The target is a Sel1 repeat family protein: MARFEINNAEHAGMGPQTITSDVFFQMGINHSIGRGVPADMVAAHMWFNLAAAQGNREAIRYRQEISQEMSASEIAEAQRHAREWLYRH

The starting nanobody, numbered sequentially along its chain: EVQLVESGGGLVKPGGSLRLSCAASGFTGSNRTEAWFRQAPGKEREFVSAIYPLGGTEYADSVKGRFTISRDNAKNSLYLQMNSLRAEDTAVYYCARRRKSDYSDWSDSKVYWGQGTLVTVSS

All structures and binding changes here come from computational predictions of each variant's interface, not from measurements.

The first design made the swap E58->Y in the binder's CDR2, where the glutamate rested against target I29. It was predicted to bind far better. The tyrosine kept that contact and added a hydrogen bond to target Q26, and its ring probably made a better partner for the hydrophobic isoleucine. This design became the template, the base for further swaps.

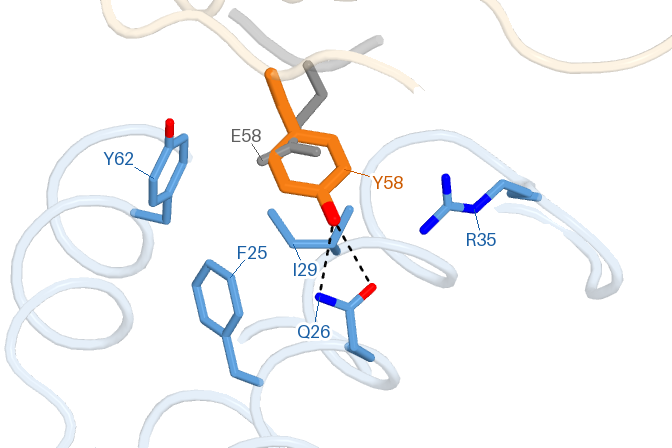
E58->Y near target Q26 and I29, with the old side chain in gray, the new one in orange and target residues in blue. Each close-up shows one of several predicted models, with close polar atoms joined by dashes; the text counts only contacts that most of the models share.

Y58->F removed the hydroxyl that bonded to target Q26. The swap was predicted to be tolerated, with little change, and the template kept its tyrosine. Phenylalanine still lay against I29, suggesting that the ring mattered more than the hydrogen bond.

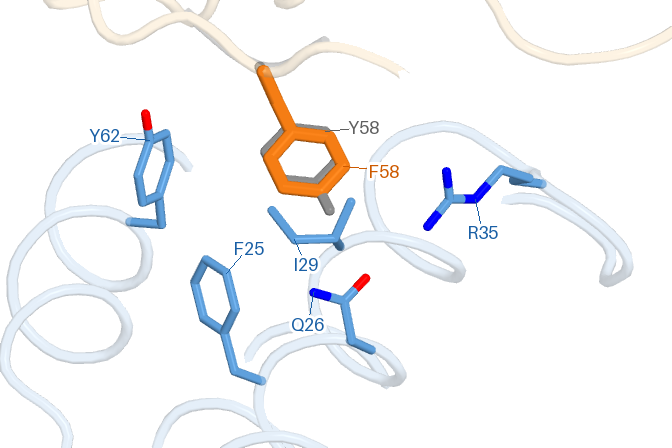
Y58->F beside target Q26 and I29.

In CDR3, R98->H replaced an arginine that touched target M41 and formed a salt bridge with target E69. This design was expected to be a much weaker binder. Histidine found no lasting contact and the nanobody shifted, probably because the shorter, mostly neutral side chain could not sustain the charge pairing.

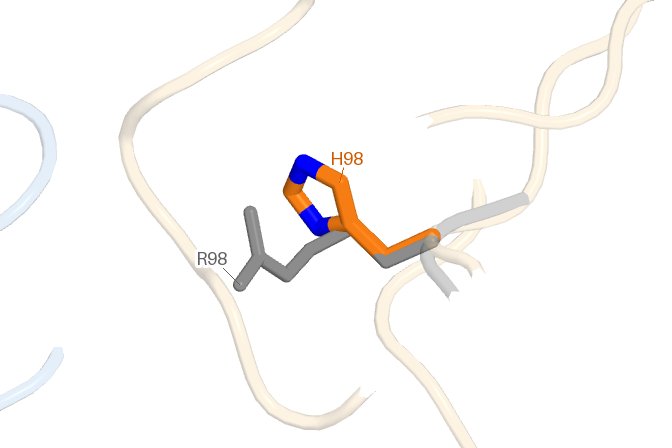
R98->H, with the earlier binder overlaid on the new pose.

L54->H changed a CDR2 leucine that lay along target helix residues Q64, E65 and Q68, with a backbone hydrogen bond to E65. It was predicted to be severely damaging. The nanobody could no longer be placed reliably, hinting that a polar ring was a poor substitute for leucine.

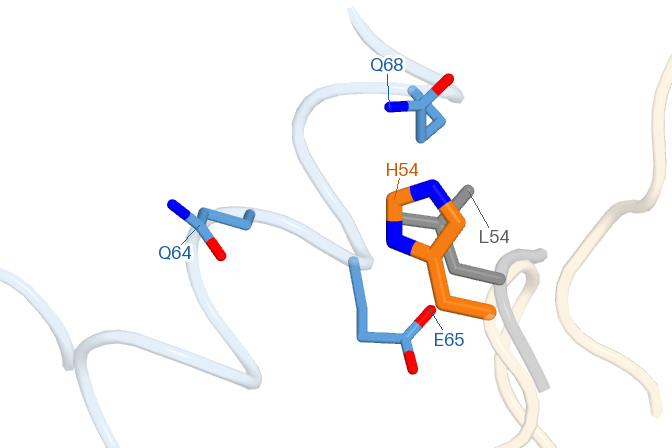
L54->H next to target Q64, E65 and Q68.

S101->Y enlarged a CDR3 serine that only grazed target E69 and E74. Predicted binding was about the same, so the template stayed as it was. The tyrosine leaned on E74, but this apparently peripheral contact added little.

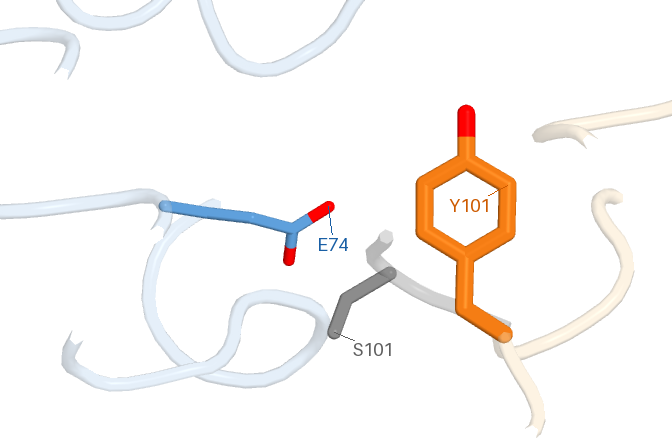
S101->Y near target E74, with the earlier binder overlaid on the new pose.

L54->F put an aromatic ring in place of the leucine against target Q64, E65 and Q68. The design was predicted to bind far worse. Phenylalanine retained the backbone bond and touched E65 and Q68, but lost Q64. Shape seemed to matter here as well as hydrophobicity.

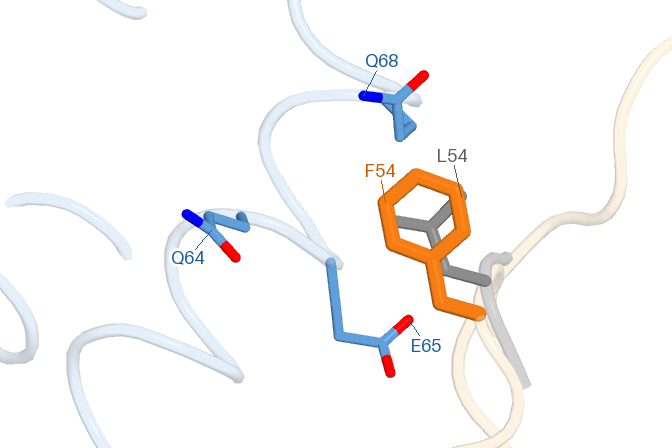
L54->F alongside target Q64, E65 and Q68.

Y58->D exchanged the tyrosine contacting target Q26 and I29 for a short acid. This was predicted to destabilize the complex greatly, and no dependable binding arrangement emerged. Together with the glutamate and phenylalanine variants, it suggested that the surface around I29 preferred a ring to a negative charge.

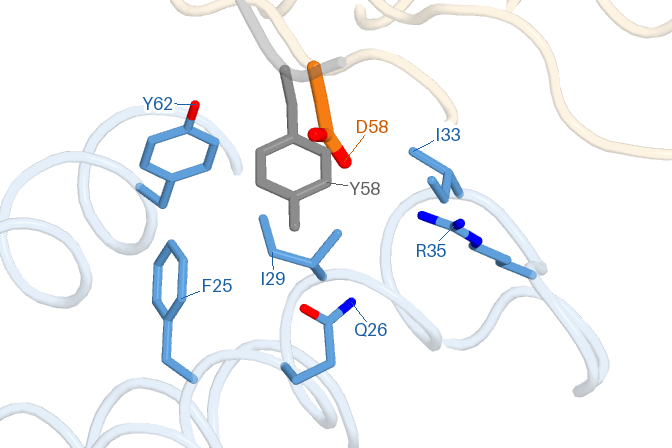
Y58->D among target Q26, I29 and I33.

R98->E reversed the charge of the binder residue that met target M41 and E69. Binding was predicted to diminish sharply, leaving the nanobody's placement uncertain. Repulsion from E69 was a plausible cause, and both glutamate and histidine lacked arginine's long, positively charged reach.

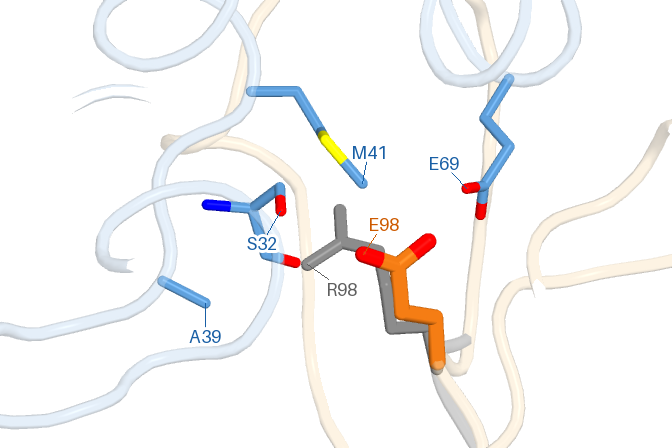
R98->E overlaid on the earlier pose, near target M41 and E69.

L54->R brought a long, positive side chain to the leucine's site against target Q64, E65 and Q68. It was expected to be a weaker binder, though by less than the histidine and phenylalanine variants. Arginine kept the same contacts, so these did not explain the loss. Its flexible stem may have mimicked leucine better than a rigid ring could.

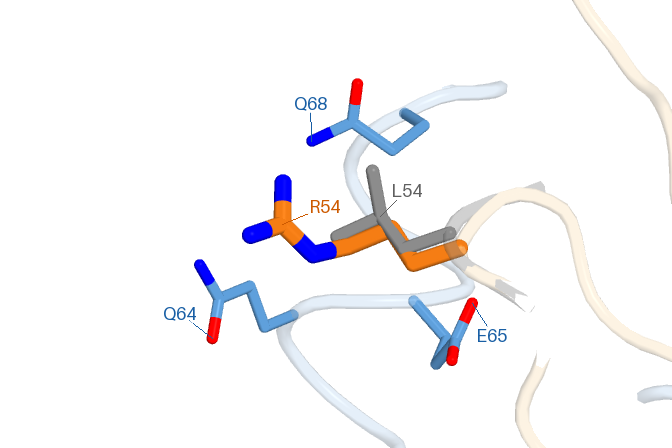
L54->R facing target Q64, E65 and Q68.

Y52->H altered a CDR2 tyrosine that hydrogen-bonded to target S32 and nestled among target Y62, E65 and I66. The swap was predicted to be highly damaging. No convincing complex emerged, perhaps because histidine was too small to fill this site and reach S32.

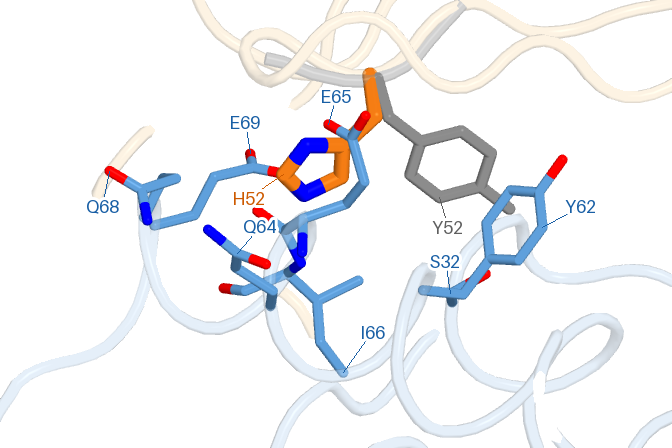
Y52->H overlaid on the earlier pose, near target S32, Y62, E65 and I66.

Y52->N placed a small amide where the same tyrosine spanned target S32 and the helix carrying I66. This design was also predicted to bind far worse, with no reliable placement. Both replacements could form hydrogen bonds, so tyrosine's length and broad ring were probably what they lacked.

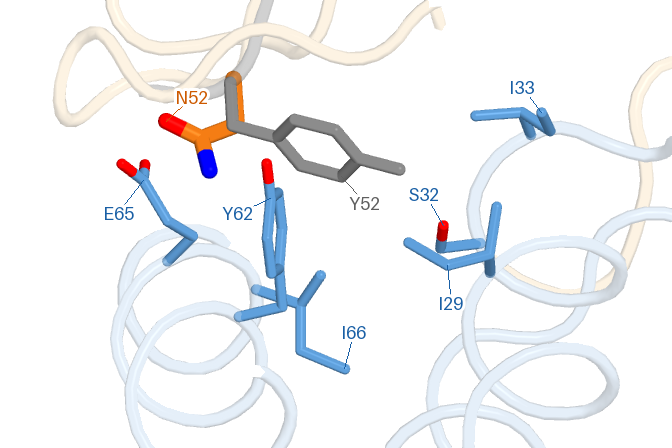
Y52->N overlaid on the earlier pose, beside target S32, Y62 and I66.

In CDR1, T33->L replaced a threonine that hydrogen-bonded to target E69 through both side chain and backbone. It was predicted to be advantageous. Leucine kept the backbone bond and settled against target S32 and I33, where nonpolar contact apparently outweighed the lost side-chain bond. This became the template.

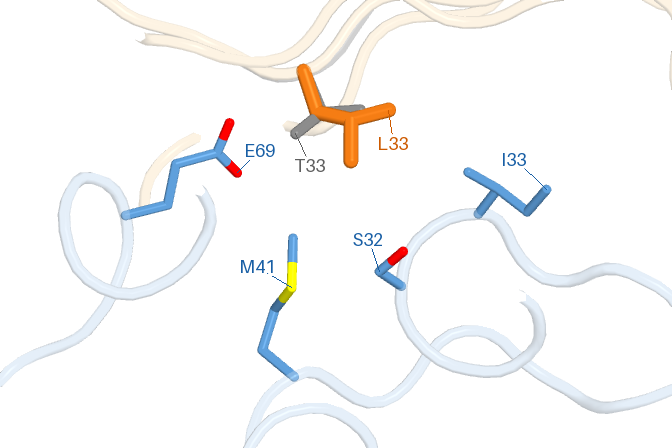
T33->L amid target S32, I33, M41 and E69.

G56->E added a side chain to a CDR2 glycine whose backbone bonded to target E65. The complex was predicted to be much less stable. Glutamate touched target Y62, but the backbone bond vanished and the nanobody moved. Contacts grew around target I33, while binder P53 lost target Q68 and E69, and binder L54 lost Q64. Added bulk or repulsion from E65 may have displaced the loop.

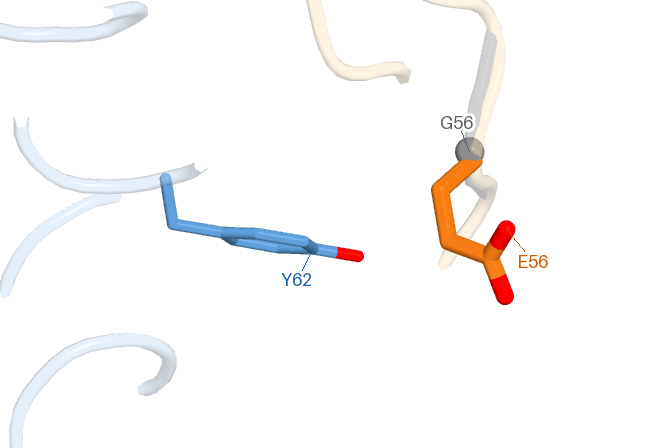
G56->E near target Y62, with the earlier binder overlaid on the new pose.

V111->Y changed a CDR3 valine that merely brushed target A39. The swap was predicted to boost binding. Tyrosine reached target I33, lying against it and hydrogen-bonding to its backbone. The nanobody shifted, so that its framework residue F37 met I33, its L33 left that residue, and its R32 gained a salt bridge to target E69. Both the longer reach and the repositioning probably helped, and the design became the template.

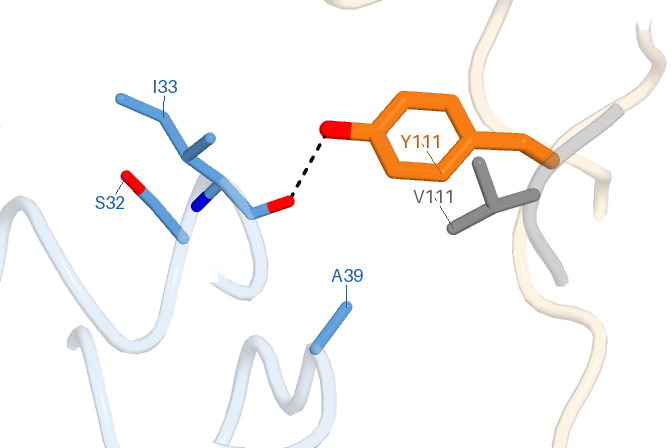
V111->Y with target S32, I33 and A39.

G55->D swapped a CDR2 glycine that now made a backbone hydrogen bond to target E65. The result was expected to be a weaker binder. Aspartate hardly met E65, while binder L33 lost target M41 and binder A50 lost target I33. As at position 56, an acid seemed ill suited to a tight loop beside a glutamate.

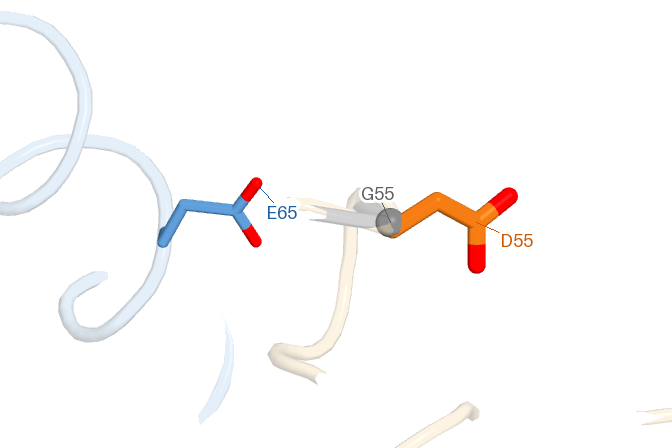
G55->D next to target E65.

P53->N replaced the CDR2 proline resting on target E65, Q68 and E69. It was predicted to diminish binding. Asparagine hydrogen-bonded to E69 and, through its backbone, to E65, but binder R32 lost its salt bridge. That loss, or the loss of proline's rigidity, may have outweighed the new bonds.

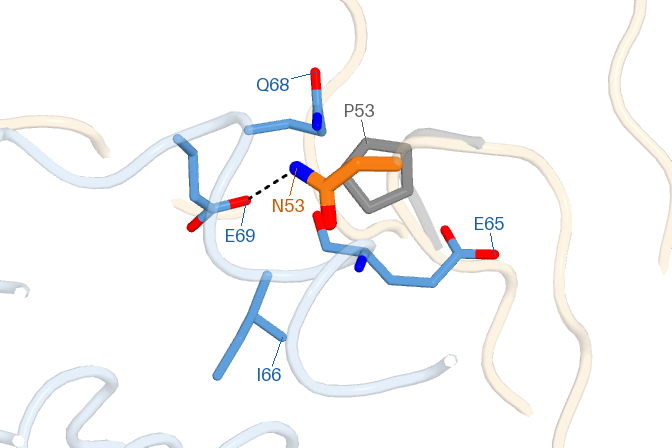
P53->N beside target E65, Q68 and E69.

L33->H changed the binder leucine that now touched target S32 and M41, with its backbone bonded to target E69. The design was predicted to bind far worse. Histidine kept that bond, touched target I33 and bonded to the backbone of S32. Binder Y58 and R98 also gained hydrogen bonds, but binder R32 lost its salt bridge, and F37 and A50 parted from target I33. The polar ring probably disturbed its surroundings more than leucine or the smaller threonine did.

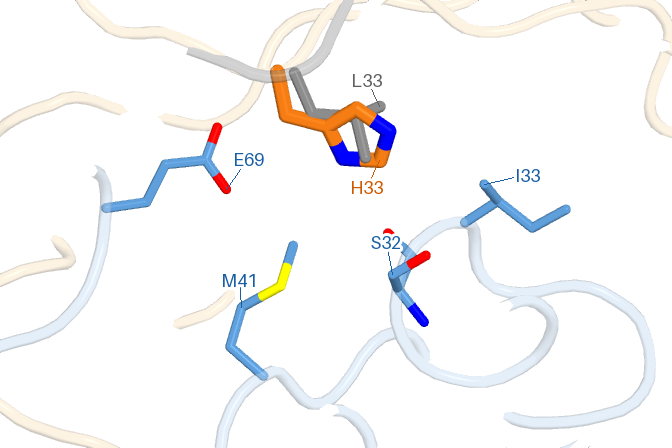
L33->H among target S32, I33, M41 and E69.

R32->Y exchanged the CDR1 arginine that formed a salt bridge with target E69. This was predicted to be damaging. Tyrosine found no stable partner, and although binder R98 gained a bond to the backbone of target S32, binder L33 lost its hold on S32, M41 and E69. The salt bridge may have helped seat CDR1.

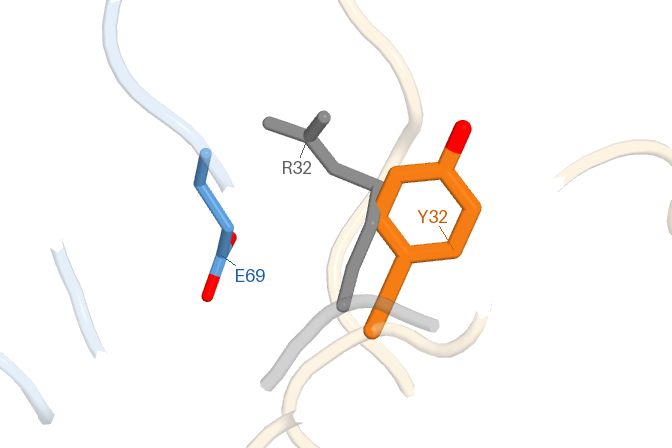
R32->Y near target E69.

The best design carried E58->Y, T33->L and V111->Y, and was predicted to bind far better than the start: EVQLVESGGGLVKPGGSLRLSCAASGFTGSNRLEAWFRQAPGKEREFVSAIYPLGGTYYADSVKGRFTISRDNAKNSLYLQMNSLRAEDTAVYYCARRRKSDYSDWSDSKYYWGQGTLVTVSS

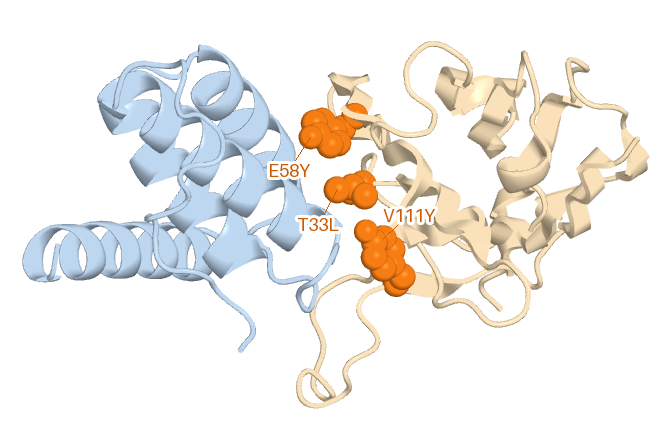
The final complex, with the target in pale blue, the binder in pale orange and the side chains changed from the start as orange spheres.

Overall, the predictions favored a binder that covered the target's hydrophobic I29, I33 and M41. That meant an aromatic ring at binder position 58, tyrosine at 111 and leucine at 33, with F37, F47 and A50 also surrounding target I33. They also favored arginines at binder positions 32 and 98, paired with target E69.

Along the target helix from Y62 to E69, the preferred CDR2 had tyrosine at 52, proline at 53, leucine at 54 and glycines at 55 and 56, whose backbones bonded to E65. The predictions argued against acids at 55, 56, 58 or 98, smaller polar residues at 52, rings or arginine at 54, and histidine at 33. Extra hydrogen bonds were no assurance of better predicted binding when they came at the cost of a salt bridge or a close nonpolar fit.